Editing an antibody against ThiS

The target was the thiamine biosynthesis protein ThiS from Neorickettsia.

Target sequence: MSDKEKIIINVNGDNIAVEPGTTLSDLVHLLKLDTSQMAVELNQIIIPRSLYGEHVLKAGDSVEIVEFVGGG

Starting antibody Fv, numbered sequentially along each chain: VH: EVKLVESEGGLVQPGSSMKFSCTASGFTFRRFNMAWVRQVPGKGLEWVANIRSRRGGMDYLDSLKSRFIISRDNAKNILYLQMSSLKSEDTATYYCARKFGEAGVRYWGQGTTLTVSS VL: DIVMTQSQKFMSTSVGDRVSVTCKASQNIENFVAWYQQKPGQSPKALIYSPYIWISGVPDRFTGSGSGTDFTLTINNVQSEDLAYFCQQSKSPPYTFGGGTKLEIK

Here is the predicted structure of the unmutated complex.
Amino acid sequence: MSDKEKIIINVNGDNIAVEPGTTLSDLVHLLKLDTSQMAVELNQIIIPRSLYGEHVLKAGDSVEIVEFVGGG
Amino acid sequence: EVKLVESEGGLVQPGSSMKFSCTASGFTFRRFNMAWVRQVPGKGLEWVANIRSRRGGMDYLDSLKSRFIISRDNAKNILYLQMSSLKSEDTATYYCARKFGEAGVRYWGQGTTLTVSS
Amino acid sequence: DIVMTQSQKFMSTSVGDRVSVTCKASQNIENFVAWYQQKPGQSPKALIYSPYIWISGVPDRFTGSGSGTDFTLTINNVQSEDLAYFCQQSKSPPYTFGGGTKLEIK
């Protein structure tokens, strides 16, 4: 626990640190995001919402969250 | 680098109107939720309003809802705060803010001071 | 409205100490708290969200904890520049701030 380093990832251009083992599903929840009207790219690959829990984030990962235009 | 620059503040009399603008650069403005937060010097922070990148997503502090209007111009990368019927209690430093999703404020402007005094 | 209470407005401390800044929500906000630091003459700066997302570059000596209504920002090895801390709830509007905690460094 105390010997584990946080991992640094990029989210929409912002660098943040999270605990090792954080999944894409965890990240979306921690950011309080409504994913019903957006797409998520992990390292330029679109990840279906049903698979967010299967993607464990790694140091250097790039997450792009793209909201649908005109949506509320 | 993300940069948020508020327009010049001022000294106004009670009952006056004023509009702040905030010029944004260093990021794709239309993709980000924005906010205004104010602070009386040496005191706590007060959230004023949010405007989401998505259409129709504005929230206000209830006590300010009838007098303050948040808006944005995505073509010019400008956030606005229109203030009317100003009161002495509106005296504060006003910060333009870029949010991190719905989780809080990520970047703060350097602030602009409004003084409402007769 | 959700009231965020930082019961300690001032805390005396020394460089190298460990300090716990507390924040209490008037109702359950799950984990949706944010912490900010403010130095004299400067705008606030974000530190931690939800209390498990750190802004890159924030030293490891800052940690967040809590859920529900009771939240803590723990600062290890206090530095001379560690001056004021504010919490904010992000659960629902209005997105209220705590009154702030100012560290007085000896």

All structures and effects described here came from computation, and none was measured in an experiment.

The first mutant combined heavy-chain R98Y with light-chain S50V/I53L/S56L and was predicted to impair binding severely relative to the starting design, the initial baseline. Heavy-chain R98 had formed a salt bridge with target D14, which tyrosine cannot replace. In light-chain CDR-L2, S50 had hydrogen-bonded to the backbone of target L30, I53 had rested against target I16, L30 and L31, and S56 had shared a backbone hydrogen bond with target N15. The mutant could not be placed reliably on the target, so its contacts offered no explanation.

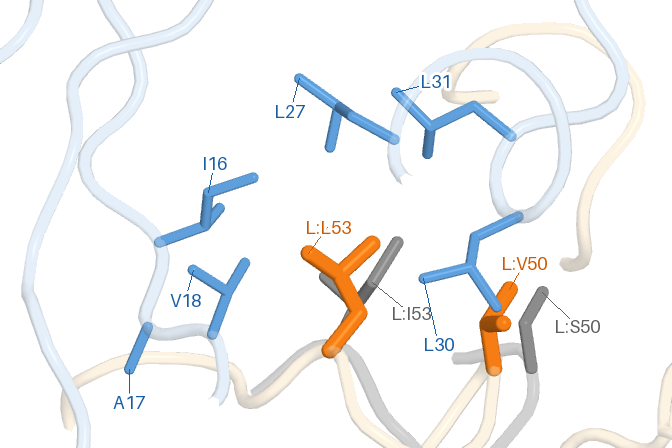
Light-chain I53L/S50V near target I16, L30 and L31, with old side chains in gray, new ones in orange and target residues in blue. Only one of the repeated predictions is pictured each time, with dashes for its possible hydrogen bonds; some don't hold up in repeat predictions, and the text doesn't count them.

Heavy-chain R54T with light-chain F32Q/S50L/I53R was also predicted to impair binding greatly. In the baseline, heavy-chain R54 lay against target E67, and light-chain F32 against target K32. Again no dependable binding mode emerged. Putting a charge where light-chain I53 had met hydrophobic side chains was one plausible cause, and removing the hydroxyl of light-chain S50 was another.

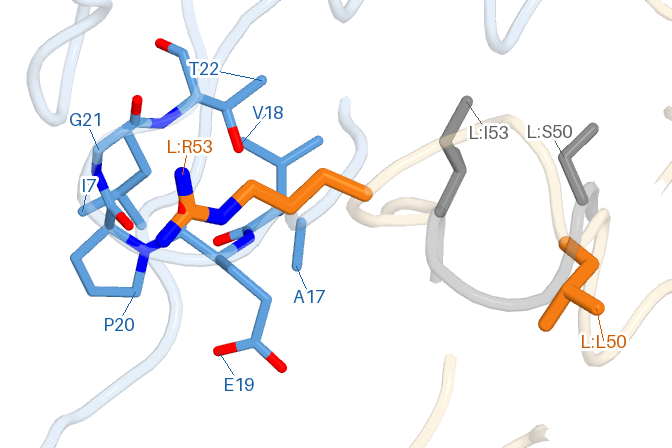
Light-chain I53R/S50L, laid onto the baseline pose, near target I7, A17, V18 and E19.

The single edit heavy-chain A103I, in CDR-H3, was predicted to improve binding. Both alanine and isoleucine touched target L31, but the larger side chain probably covered more of that leucine. The gain came despite lost contacts between heavy-chain F32 and target N12, and between heavy-chain E102 and target K32. This mutant became the baseline.

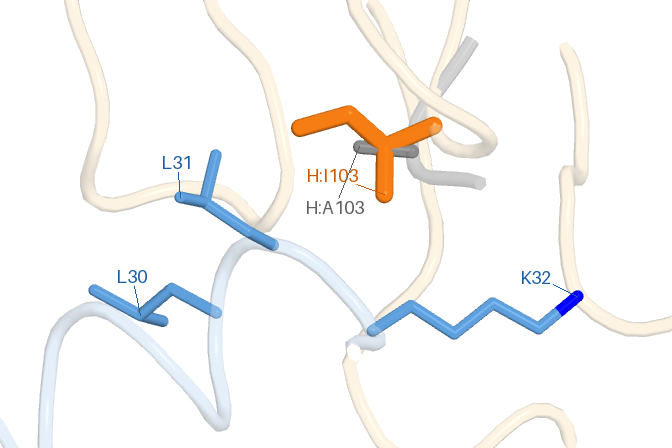
Heavy-chain A103I beside target L30, L31 and K32.

Adding heavy-chain G101L/R106Y and light-chain F32Y/K91Y improved predicted binding further. In the heavy chain, L101 reached target L31, where glycine had made no lasting contact. Heavy-chain R106 had only grazed target D14, whereas tyrosine lay against it and hydrogen-bonded to the backbone of target N15. Light-chain Y32 kept the contact with target K32 and added a hydrogen bond to the backbone of target H29. Light-chain Y91 retained a backbone hydrogen bond to target K32 while removing a positive charge near that lysine. Any of these could have helped, and all four edits joined A103I in the baseline.

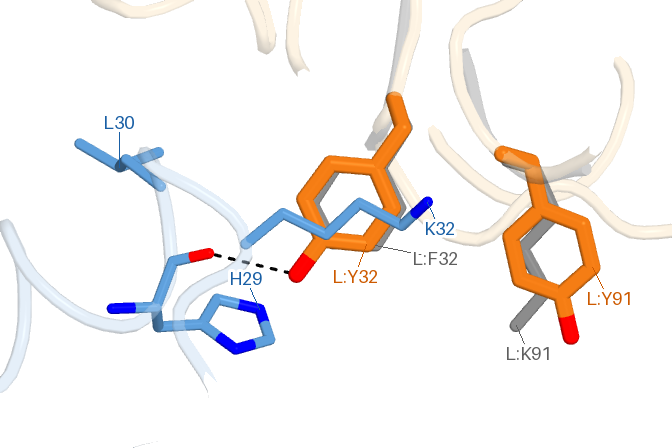
Light-chain F32Y/K91Y with target H29, L30 and K32.

Light-chain Y52K left predicted binding about the same. The tyrosine had leaned on target L30, and lysine kept that contact while adding a salt bridge with target E19. An exposed ion pair competes with water, so it may only have made up for the lost ring. The baseline kept its tyrosine.

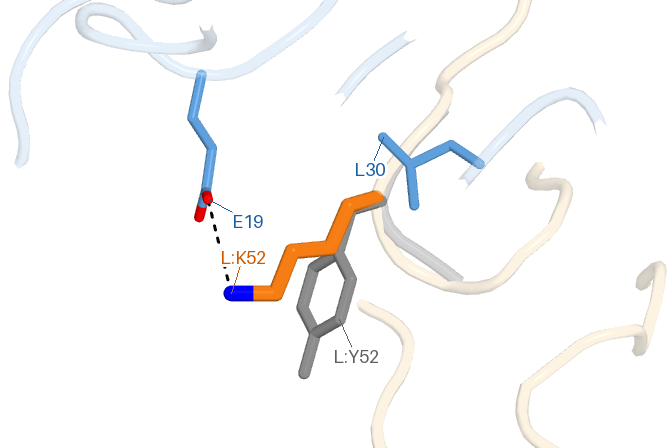
Light-chain Y52K with target E19 and L30.

Light-chain I53N was predicted to impair binding sharply. Where isoleucine had nestled among target I16, L30 and L31, asparagine merely brushed target K6, A17 and V18. The antibody shifted, light-chain S50 lost its hold on target L30, and light-chain W54 lost its backbone hydrogen bond with target A17. A polar amide is a poor partner for a hydrophobic patch, and this lone edit suggested that the isoleucine also held its loop neighbors in place.

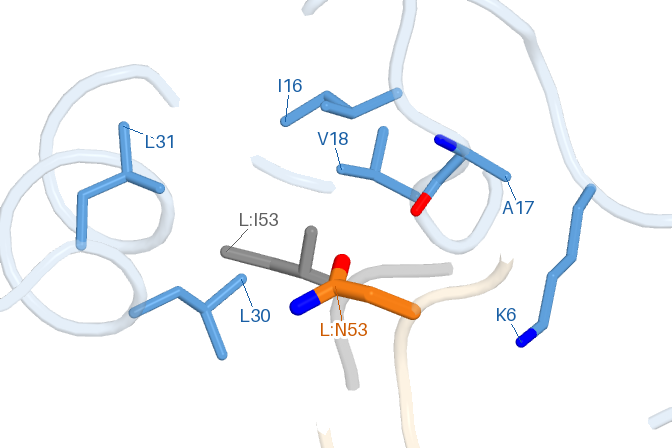
Light-chain I53N with target K6, I16, A17, V18, L30 and L31.

For light-chain S90G, in CDR-L3, the prediction was essentially no change in binding. Serine and glycine both hydrogen-bonded to target K32 through their own backbone, which probably explained why the side chain was dispensable. The edit was not kept.

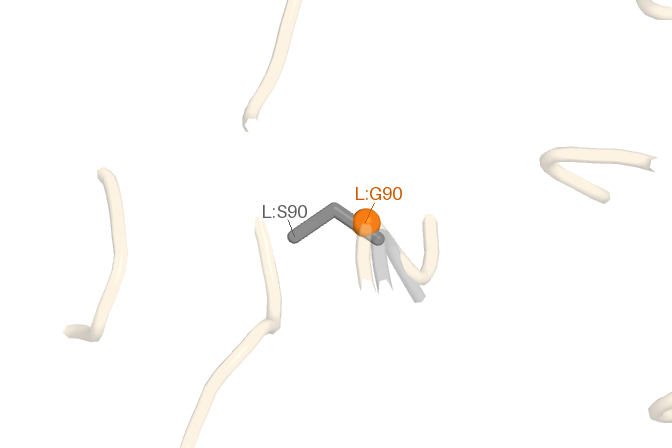
Light-chain S90G, with no target residue close enough to be drawn.

Heavy-chain R54G/L101G with light-chain N31I/Y52K made little difference to predicted binding. The heavy-chain glycines gave up a marginal contact with target E67 and the packing against target L31, and light-chain S90 lost its bond to target K32. In exchange, light-chain I31 settled against target H29 and L30, which asparagine had hardly reached, and light-chain K52 again paired with target E19. Gains and losses may have canceled, or each may have been small. The baseline stood.

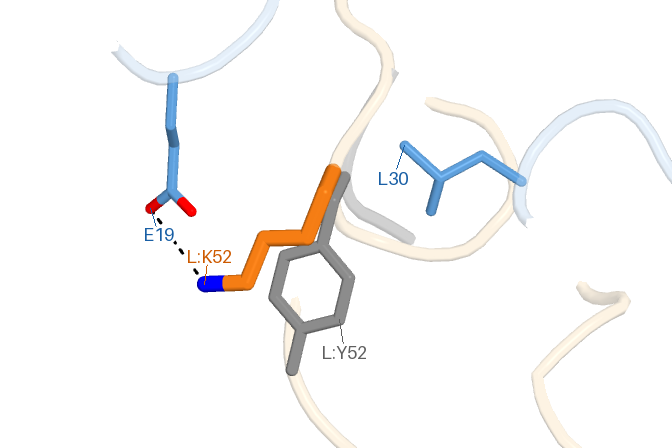
Light-chain Y52K beside target E19 and L30.

Light-chain Y32W/S50R/Y52L/I53M was predicted to impair binding badly. Within the light chain, W32 still touched target K32 but lacked the bond to target H29, R50 found no steady partner, and L52 and M53 only skimmed the surface. The antibody moved, bringing heavy-chain E102 near the like-charged target E67, parting light-chain W54 from target E19, and breaking a salt bridge between light-chain framework residue D60 and target K6. The reshaped CDR-L2 probably no longer fitted, although no one edit could be blamed.

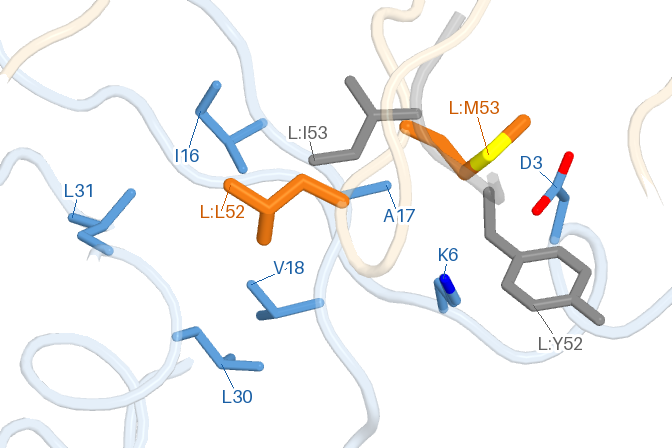
Light-chain I53M/Y52L, with the old binder laid onto the new pose, near target K6, I16, A17, L30 and L31.

With heavy-chain F100T/L101F/Y106F and light-chain I53L, predicted binding was heavily impaired. Heavy-chain F100 had covered target V11, D14, I16 and L31, a span too broad for threonine, and phenylalanine at heavy-chain 106 lacked tyrosine's hydrogen-bonding hydroxyl. No trustworthy pose was found to test either explanation. This mutant shared light-chain I53L with the first, so even that conservative swap could not be assumed harmless.

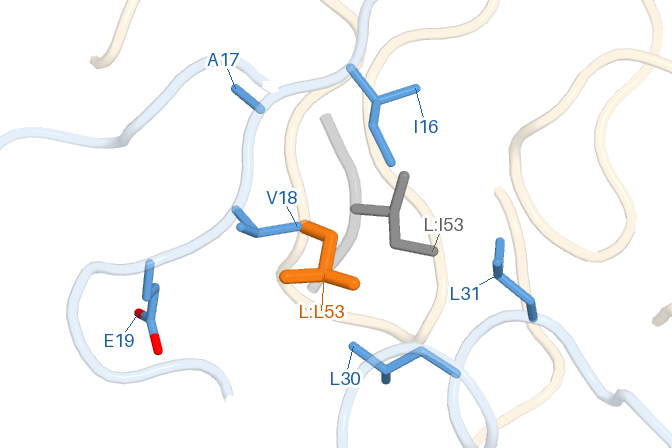
Light-chain I53L, laid onto the baseline pose, near target I16, L30 and L31.

Heavy-chain R54D with light-chain I29V/Y32W/W54F was predicted to impair binding, though less drastically. Light-chain W54 had spread across target K6, A17 and E19. The smaller phenylalanine kept the backbone bond to target A17 but packed only against target K6, whose salt bridge with light-chain D60 disappeared. Light-chain W32 lay against target H29, L30 and K32 without tyrosine's hydrogen bond. Neither heavy-chain D54 nor light-chain V29 engaged the target, making the aromatic swaps the likelier causes.

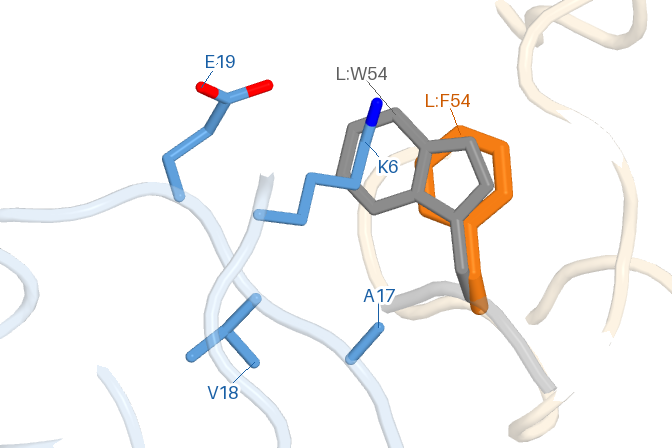
Light-chain W54F with target K6, A17, V18 and E19.

Heavy-chain R54H, in CDR-H2, had no appreciable effect on predicted binding. The baseline arginine scarcely met target E67, while histidine lay against it and formed a hydrogen bond. The added contacts did not account for the flat result, and the edit was not carried forward.

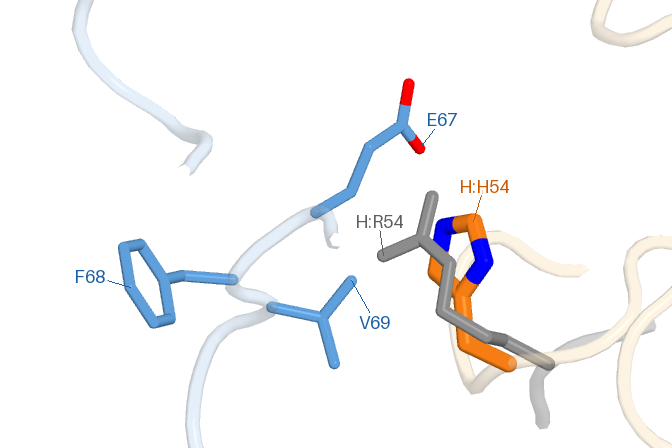
Heavy-chain R54H near target E67, F68 and V69.

Heavy-chain I103V with light-chain S56A/S90D/S92R was predicted to bind about as well as the baseline, which stayed in place. The valine still touched target L31. In the light chain, A56 stayed against target N15 and made a backbone hydrogen bond with it, D90 kept the backbone bond to target K32, and R92 reached that lysine no better than serine had. Contacts made by the backbone or a similar hydrophobic side chain apparently tolerated these swaps.

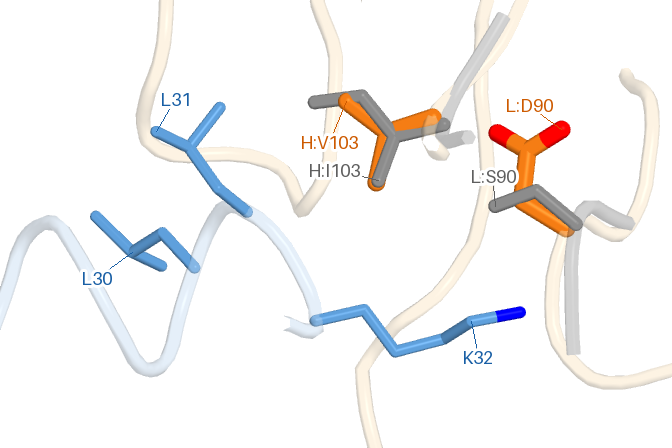
Heavy-chain I103V and light-chain S90D with target L30, L31 and K32.

Heavy-chain F100I with light-chain N31S/S50Y/S90W was predicted to impair binding by a wide margin. Of the four target residues that heavy-chain F100 had covered, isoleucine retained only a faint touch on D14. Light-chain S31 and Y50 made no stable contact, and light-chain W90 only grazed target K32. As the pose changed, heavy-chain Y106 came away from target D14 and N15, and light-chain W54 from target E19. Losing the phenylalanine ring and crowding the small site at light-chain 50 were both plausible causes.

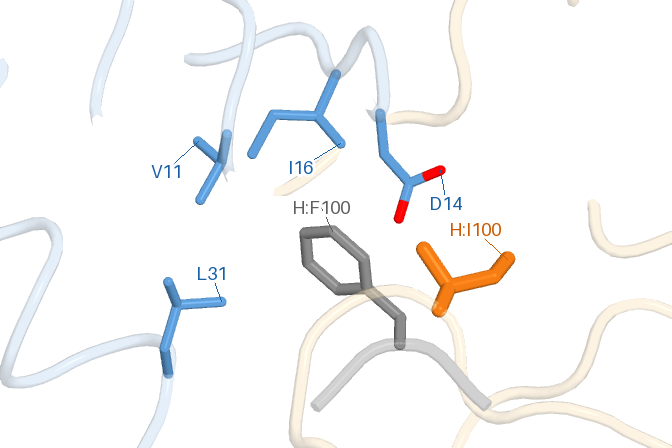
Heavy-chain F100I with target V11, D14, I16 and L31.

Heavy-chain F32Y, in CDR-H1, was predicted to leave binding roughly unchanged. Phenylalanine had sat just within reach of target N12 and D14, and tyrosine made a hydrogen bond to the backbone of target N12. That bond may have done little more than replace one to water, and the edit was not retained.

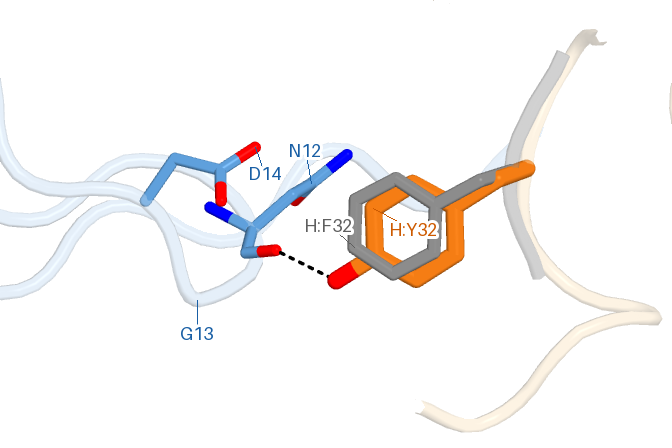
Heavy-chain F32Y near target N12, G13 and D14.

The best design overall carried heavy-chain G101L/A103I/R106Y and light-chain F32Y/K91Y. It was predicted to bind far better than the starting antibody, with a confidently modeled interface.

Final sequence: VH: EVKLVESEGGLVQPGSSMKFSCTASGFTFRRFNMAWVRQVPGKGLEWVANIRSRRGGMDYLDSLKSRFIISRDNAKNILYLQMSSLKSEDTATYYCARKFLEIGVYYWGQGTTLTVSS VL: DIVMTQSQKFMSTSVGDRVSVTCKASQNIENYVAWYQQKPGQSPKALIYSPYIWISGVPDRFTGSGSGTDFTLTINNVQSEDLAYFCQQSYSPPYTFGGGTKLEIK

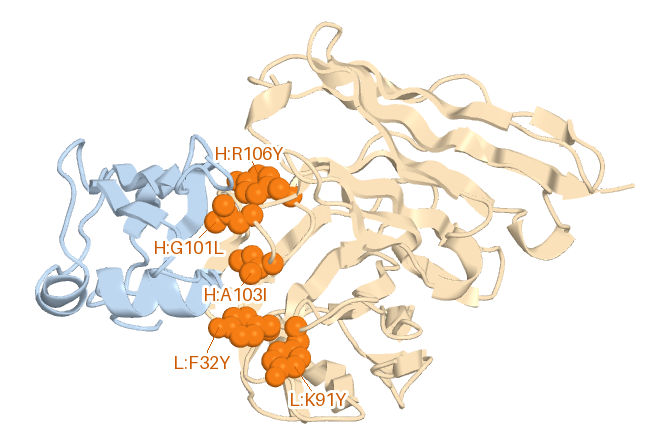
The whole final complex, with the target in pale blue, the antibody in pale orange and side chains that differ from the start as orange spheres.

The predictions favored close hydrophobic coverage of target V11, I16, L30 and L31. Isoleucine at light-chain 53 had the clearest support, since every mutant that replaced it fared much worse, including one with no other edit. Phenylalanine at heavy-chain 100, a small hydrogen-bonding serine at light-chain 50 and tryptophan at light-chain 54 also looked worth keeping, though they were only changed in combinations. At heavy-chain 103, isoleucine beat alanine against target L31, and valine appeared acceptable.

Around that patch, the favored design used tyrosines at heavy-chain 106 and light-chain 32 to bond to the target backbone. These arrived together with heavy-chain L101 and light-chain Y91, so the credit was shared. It also paired heavy-chain R31 and R98 with target E64 and D14, respectively, and light-chain D60 with target K6. Extra polar contacts to target N12, E19 or E67 brought no clear gain. The predictions argued against a polar residue at light-chain 53 and, more tentatively, against bulk at light-chain 50, tryptophan at light-chain 32, and smaller side chains at heavy-chain 100 or light-chain 54.